# Fitting a nanobody to an archaeal reverse transcriptase domain-containing protein

A glutamate sits on one helix of this binding site, with charged neighbors, a patch of small and branched hydrophobic side chains, and the chain's tail nearby. It belongs to the target, a reverse transcriptase domain-containing protein from Archaea, of which the sequence here may be a single domain. The binder was a 123-residue nanobody.

Target sequence: MIAVDTKSAYDCIEADMRAIVGDMAPAMLRKRLRDVHADVANLTREDLEKIVVLLRDRTFPSILGADGAQAKAVQYLAWIGDGP

Starting nanobody: EVQLVESGGGLVQPGGSLRLSCAASGFTISSRHSIGWVRRAPGKGEELVAYLYVRLRITWYADSVKGRFTISADISKNTAYLQMNSLRVEDTAVYYCARVKPGAVSVSGVDYWGQGTLVTVSS

The two are predicted to dock like this:
Amino acid sequence: MIAVDTKSAYDCIEADMRAIVGDMAPAMLRKRLRDVHADVANLTREDLEKIVVLLRDRTFPSILGADGAQAKAVQYLAWIGDGP
Amino acid sequence: EVQLVESGGGLVQPGGSLRLSCAASGFTISSRHSIGWVRRAPGKGEELVAYLYVRLRITWYADSVKGRFTISADISKNTAYLQMNSLRVEDTAVYYCARVKPGAVSVSGVDYWGQGTLVTVSS
Repeated sequence: MIAVDTKSAYDCIEADMRAIVGDMAPAMLRKRLRDVHADVANLTREDLEKIVVLLRDRTFPSILGADGAQAKAVQYLAWIGDGP
Repeated sequence: EVQLVESGGGLVQPGGSLRLSCAASGFTISSRHSIGWVRRAPGKGEELVAYLYVRLRITWYADSVKGRFTISADISKNTAYLQMNSLRVEDTAVYYCARVKPGAVSVSGVDYWGQGTLVTVSS
């Protein structure tokens, strides 16, 4: 899935996280929003990139291992793309 | 003008090591672009073997090279590297440095190519 804006990329990430951890995904992702002092309404590309790094470094390693965490970071980066 | 200039190719025995360099100009490798290494073996198509989004240190490796190849960058020199260890005869190919769209771990994501450097692994 290739997102056309930052909000769409966020939604794609949440959906993928839901496939991994189920109904906990929205809360886990919202924690990362708080960590970067952002909310969905004002989410910038830079904020979302920071969230992807936090997911790779703090959320996914215990769930997917280090290799799995890196693979998700690549996948999510593709959804963010080279846009604004 | 974007340019990617590879160096470091050569003849090496199986099990050996080689380090490729890619000097970039016309853009900053720590920007929102990614760097990759694509190889083309004789009679075969292009294979992206290593990928790096320097800005966030996000990497990807093809299964064929995982654990043996390492991509890295020196931002101060605007240069990327591919460390190739435990080389095998099937690693013989022309290796191209490539600029790649963020997260695009495929050849279809390449927008600029280097000229290539030949790596021959032979006993």

All structures and binding effects below were computed, and none has been tested at the bench. Numbering runs sequentially along each chain and follows no antibody scheme.

In the starting model, the nanobody's CDR2 loop gathered around that glutamate, target Glu49: Tyr53 hydrogen-bonded to it, Arg55 formed a salt bridge, and Leu56 lay against it. Each variant carried mutations in the nanobody and was compared with the running best.

## 1. His33Arg/Gly103Ser

His33 in CDR1 had no stable contact, while Gly103 in CDR3 only grazed target Val74, Leu77 and Ala78. Checked in silico, the pair looked like an upgrade and became the running best.

Arg33 rested on target Asp82 and hydrogen-bonded to the backbone of Asp82 and Gly83. Ser103 touched target Ile2 and bonded to Asp82 through both backbone and side chain. The pair probably helped secure the target's tail, though neither mutation can be credited alone.

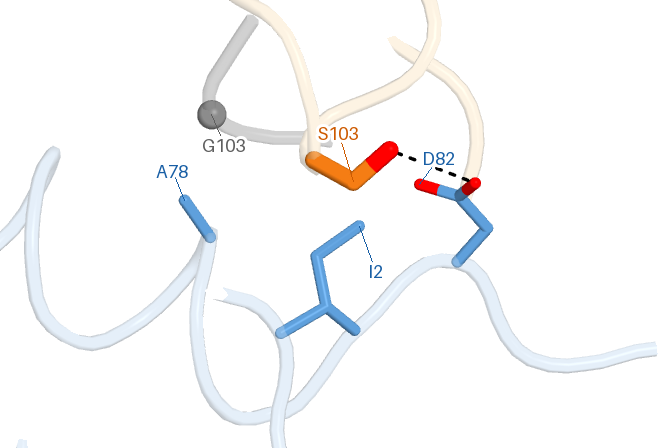
Gly103Ser, with the old binder laid onto the new pose, showing the old residue in gray, the new in orange, and target Ile2, Ala78 and Asp82 in blue. In every panel, a dashed line is a polar contact in that particular model; the discussion ignores those that don't recur across predictions.

## 2. Leu56Tyr

Leu56 lay against target Glu49 and Val53, its backbone bonded to target Arg56. Predicted binding after Leu56Tyr was reduced, tentatively, so leucine stayed.

Tyrosine kept those contacts, but the surroundings shifted. The salt bridge to target Glu49 passed from binder Arg55 to Arg32, and Arg33 lost its bond to the target's Asp82 backbone. The large ring may have crowded its neighbors.

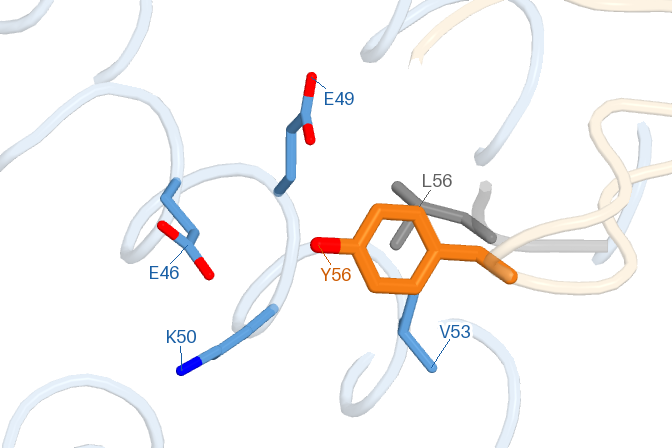
Leu56Tyr beside target Glu46, Glu49, Lys50 and Val53.

## 3. Leu56Arg

The same leucine, resting on target Glu49 and Val53, next became arginine. According to the structural model, Leu56Arg sharply decreased binding, and it was dropped.

No reliable pose emerged. A long, charged side chain may fit poorly beside target Val53, but there were no trustworthy contacts to confirm that.

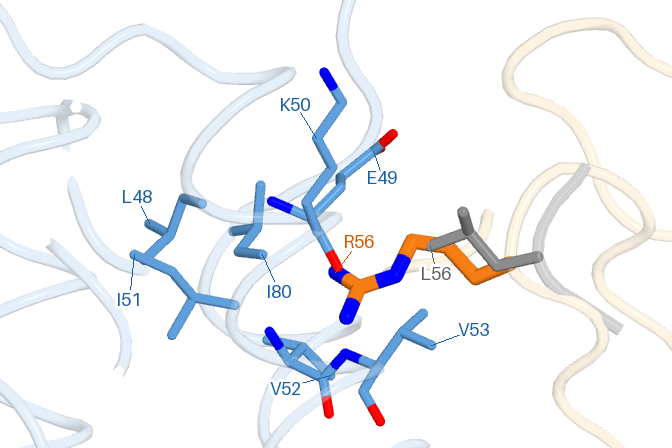
Leu56Arg laid onto the earlier design's pose, near target Glu49, Lys50 and Val53.

## 4. Ile58Leu

Ile58 in CDR2 covered the hydrophobic patch of target Ala73, Val74 and Leu77. Think of Ile58Leu as a major downgrade to predicted binding; isoleucine stayed.

The model could not place this nanobody with confidence. Leucine differs from isoleucine only in where it branches, which suggests that the patch is sensitive to shape.

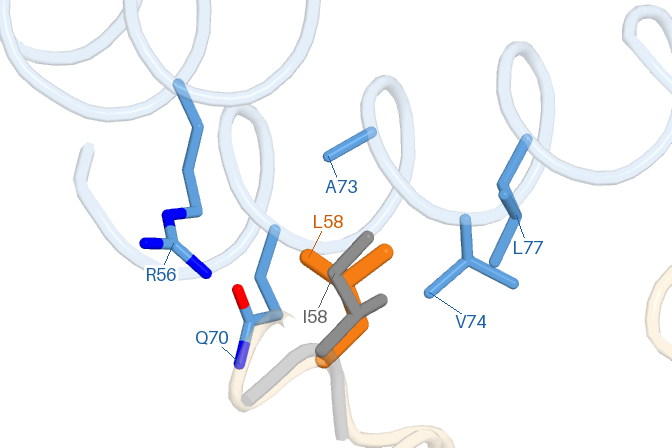
Ile58Leu beside target Ala73, Val74 and Leu77.

## 5. Leu56His

Histidine replaced the leucine lying against target Glu49 and Val53. With Leu56His, the model suggested, the nanobody may well bind more avidly. It became the running best.

His56 preserved leucine's contacts, while binder Arg32 gained a salt bridge to target Glu49 and Tyr53 settled against the same glutamate. A compact polar ring plausibly suited this partly charged surface without the bulk of tyrosine or the length of arginine.

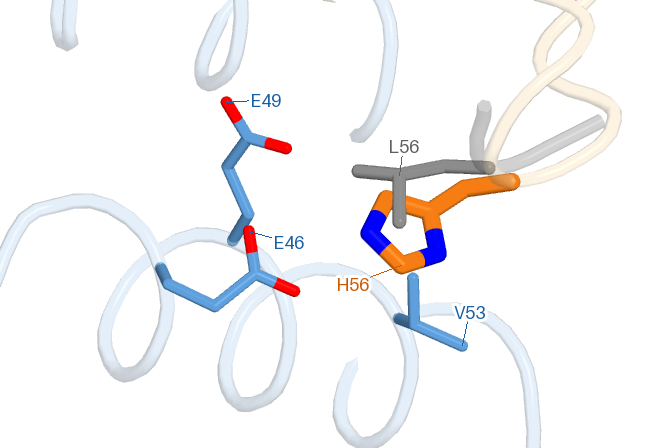
Leu56His with target Glu46, Glu49 and Val53.

## 6. Ser103Tyr

Ser103 held target Asp82 through backbone and side-chain hydrogen bonds. There was reason to expect that Ser103Tyr made binding much weaker, so serine remained.

The resulting pose was too uncertain to read. Tyrosine also has a hydroxyl, but carries it on a bulky ring, probably too far out to stand in for serine's.

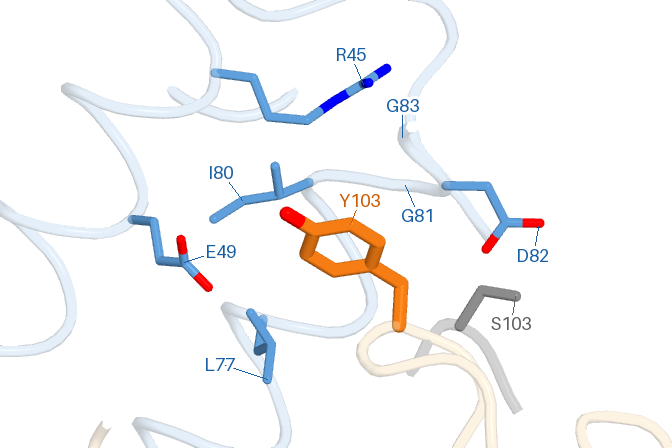
Ser103Tyr near target Leu77, Gly81, Asp82 and Gly83.

## 7. Tyr53Val

Tyr53 hydrogen-bonded to target Glu49 and leaned on both Glu49 and Leu77. Checked in silico, Tyr53Val looked like a severe downgrade and was set aside.

The model found no convincing arrangement. Valine lacks both the reach and the hydroxyl that presumably let tyrosine link the site's acidic and hydrophobic parts.

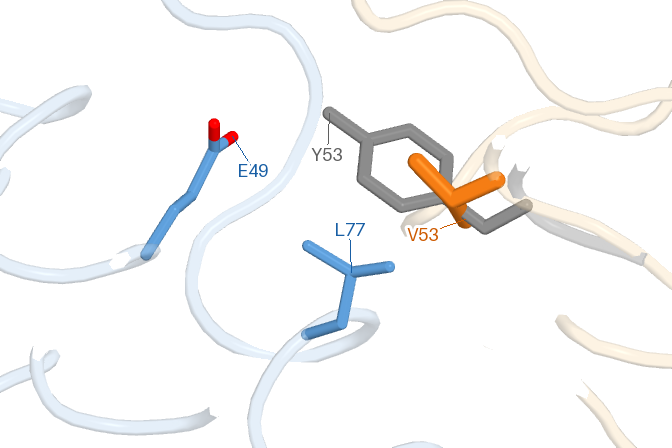
Tyr53Val with target Glu49 and Leu77.

## 8. Arg32Gln/Ser103Ile

Arg32 in CDR1 formed a salt bridge with target Glu49 but sat near the like charge of target Arg45. Ser103 bonded to target Asp82. Computed binding after both mutations was, tentatively, much reduced, and neither was kept.

Gln32 hydrogen-bonded to target Arg45, and Ile103 touched target Ile2 and Gly81. Binder Arg33 gained a salt bridge to target Asp82 but released Gly83. Losing serine's bonds or Arg32's salt bridge could have outweighed these gains; this variant could not separate the two.

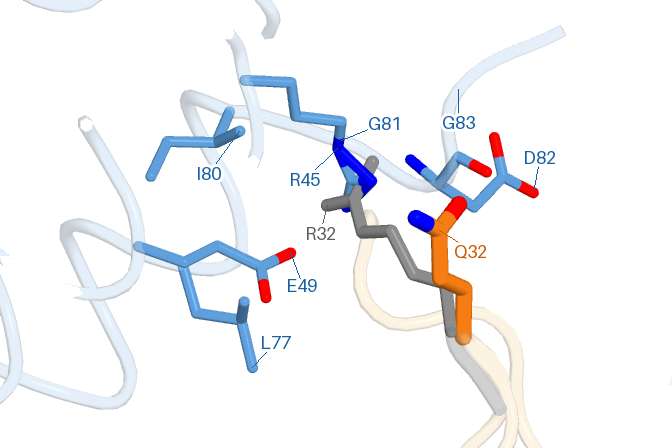
Arg32Gln near target Arg45, Glu49 and Asp82.

## 9. Ser103Ile

Here only Ser103, the partner of target Asp82, changed. According to the structural model, Ser103Ile greatly decreased binding, and the running best stood.

There was no dependable pose. Isoleucine alone was therefore enough for a large predicted loss, perhaps because it added bulk while removing the hydroxyl.

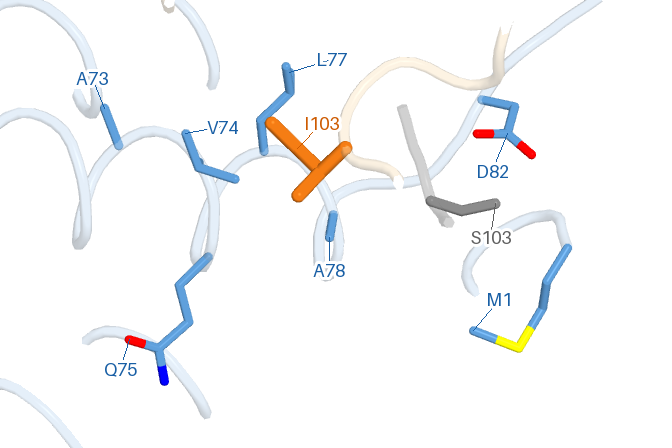
Ser103Ile laid onto the earlier design's pose, near target Leu77, Ala78 and Asp82.

## 10. Arg57Asp

Arg57 in CDR2 used its backbone to hydrogen-bond with target Arg56 and Gln70. Think of Arg57Asp as an upgrade to modeled binding; it became the running best.

Asp57 kept only the backbone bond to target Arg56, and binder Ile58 slipped off target Leu77, so the contacts did not explain the gain. One possibility is electrostatic: a negative charge replaced a positive one near the target's arginine, although no salt bridge appeared.

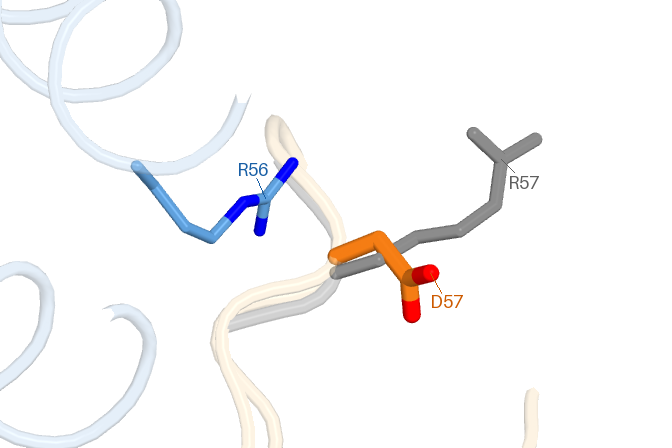
Arg57Asp beside target Arg56.

## 11. Arg32Tyr

Arg32 now lay along target Arg45 and formed salt bridges with Glu46 and Glu49. With Arg32Tyr, the prediction was that the nanobody may well bind about as before. Arginine stayed.

Tyr32 rested on target Arg45, Glu49 and Pro84 and hydrogen-bonded to Glu46, while binder Ile58 regained target Leu77. These contacts apparently made up for the lost salt bridges.

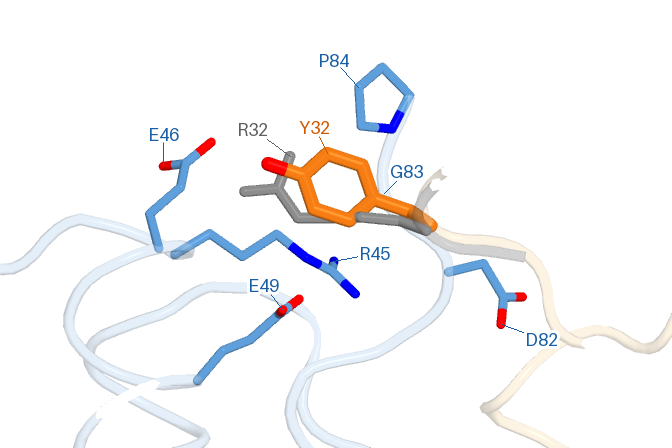
Arg32Tyr with target Arg45, Glu46, Glu49 and Pro84.

## 12. Ile58Leu on the updated design

With His56 and Asp57 in place, binder Ile58 touched target Ala73 and Val74. There was reason to expect that Ile58Leu made binding far weaker here too, and it was discarded.

This time the pose was readable. Leu58 contacted target Arg56, Ala73 and Leu77 but left Val74, as did binder Val105. The altered branching may have unseated the nanobody from that valine.

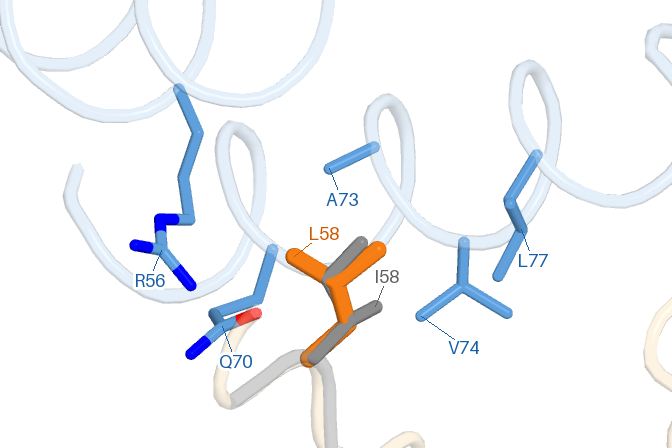
Ile58Leu among target Arg56, Gln70, Ala73, Val74 and Leu77.

## 13. Ile58Thr

Threonine, which branches where isoleucine does, took the place of Ile58 over target Ala73 and Val74. Checked in silico, Ile58Thr looked like a steep downgrade, so isoleucine remained.

Thr58 touched target Ala73, Val74 and Leu77 and hydrogen-bonded to target Arg56, while binder Pro102 lost Leu77. Threonine's own contacts did not account for the drop, but a smaller, polar side chain is probably a poor cover for a hydrophobic patch.

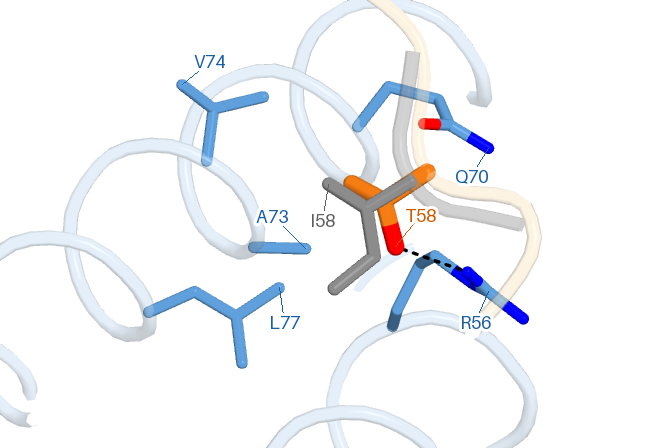
Ile58Thr with target Arg56, Ala73, Val74 and Leu77.

## 14. Tyr51Val/His56Arg

Tyr51 in CDR2 only brushed target Leu77. His56 lay on target Glu49 and Val53, hydrogen-bonding to Glu49 and, through its backbone, to target Arg56. Predicted binding after the pair was, tentatively, far lower, and neither was carried forward.

Val51 made no lasting contact. The binder's new arginine formed salt bridges with target Glu46 and Glu49 but lost the backbone bond, and binder Arg33 and Ser103 loosened their hold on target Asp82. Arginine had already fared badly alone at this position, though removing Tyr51 may also have contributed.

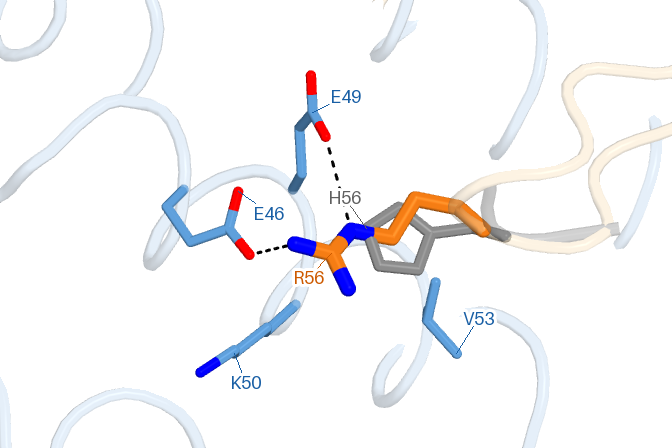
His56Arg beside target Glu46, Glu49, Lys50 and Val53.

## 15. Arg33Tyr/Ser103Phe

Arg33 bonded to the backbone of target Asp82 and Gly83, and Ser103 also held Asp82. According to the structural model, the double mutation decreased binding drastically, leaving the running best unchanged.

No credible pose came out. The aromatic rings probably disrupted the hydrogen bonds to the tail, but since bulky residues at 103 had been damaging alone, the effect of Arg33Tyr remained unclear.

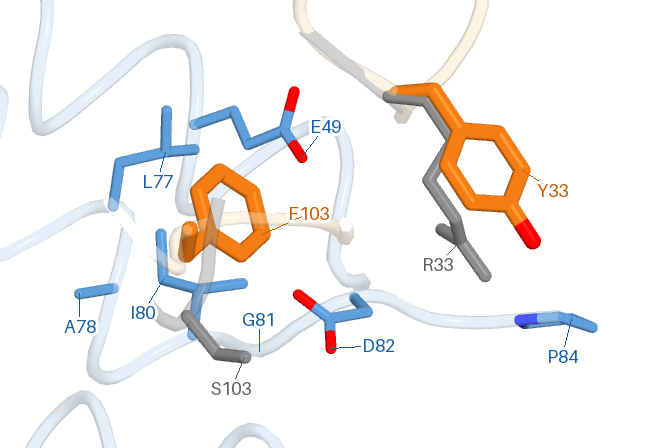
Arg33Tyr/Ser103Phe laid onto the earlier design's pose, near target Leu77, Ala78, Asp82 and Pro84.

## 16. Arg55Asn/Thr59Ser

In CDR2, Arg55 formed salt bridges with target Glu46 and Glu49, and Thr59 hydrogen-bonded to target Gln70. Think of this pair as a large downgrade to predicted binding; it was not kept.

Ser59 preserved the bond to target Gln70, whereas Asn55 scarcely reached Glu49. The missing salt bridges were the likelier cause, although neither mutation was tried alone.

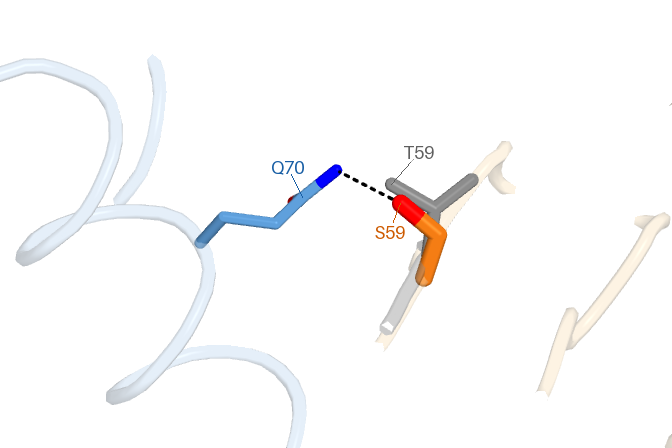
Thr59Ser beside target Gln70.

## 17. His56Tyr

His56 hydrogen-bonded to target Glu49 and nestled against Glu49 and Val53. With His56Tyr, the model indicated, the nanobody may well bind far less avidly. Histidine stayed.

Tyr56 kept target Val53 and the backbone bond to target Arg56 but lost Glu49. Binder Arg32 also released target Glu46, and Arg33 let go of target Asp82. As in variant 2, the larger ring seemed to disturb contacts beyond its own position.

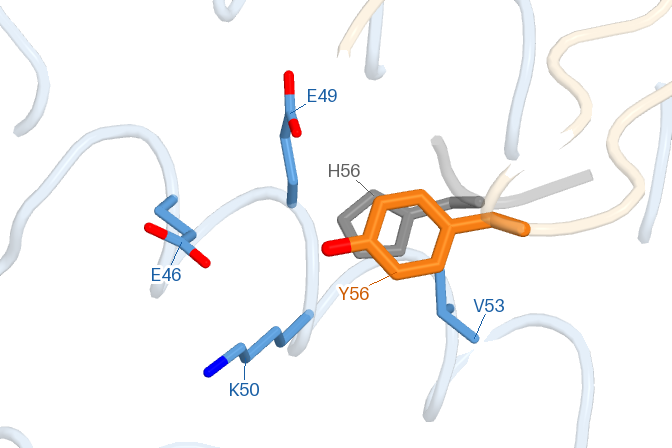
His56Tyr with target Glu46, Glu49, Lys50 and Val53.

## What this target wants from a binder

The overall best was variant 10, carrying His33Arg/Leu56His/Arg57Asp/Gly103Ser. Its predicted binding was far better than that of the starting design, and its interface was modeled with confidence.

Final nanobody: EVQLVESGGGLVQPGGSLRLSCAASGFTISSRRSIGWVRRAPGKGEELVAYLYVRHDITWYADSVKGRFTISADISKNTAYLQMNSLRVEDTAVYYCARVKPSAVSVSGVDYWGQGTLVTVSS

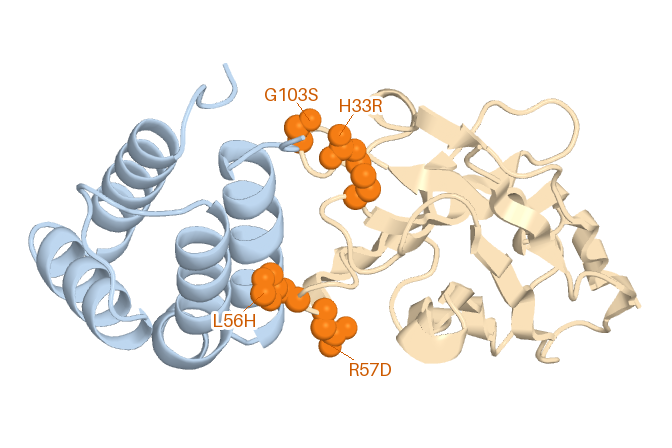
The final complex, with the target in pale blue, the binder in pale orange, and side chains that differ from the start as orange spheres.

Around target Glu46 and Glu49, the predictions favored a long positive side chain at binder position 55, tyrosine at 53 and a compact polar histidine at 56. Position 32 was more forgiving, accepting arginine or tyrosine. Near target Arg56, aspartate at binder position 57 was preferred to arginine, while a small hydroxyl side chain at 59 reached target Gln70.

On the hydrophobic patch, the predictions favored isoleucine at binder position 58, apparently for both its shape and its nonpolar surface, with Pro102 and Val105 covering target Leu77 and Val74. At the target's tail, they favored binder Arg33 together with a small, hydrogen-bonding Ser103, while Lys101 also rested on target Asp82.

The changes to avoid, by these predictions, were bulky residues at 103, tyrosine or arginine at 56, valine at 53, leucine or threonine at 58, and probably any loss of the charge at 55.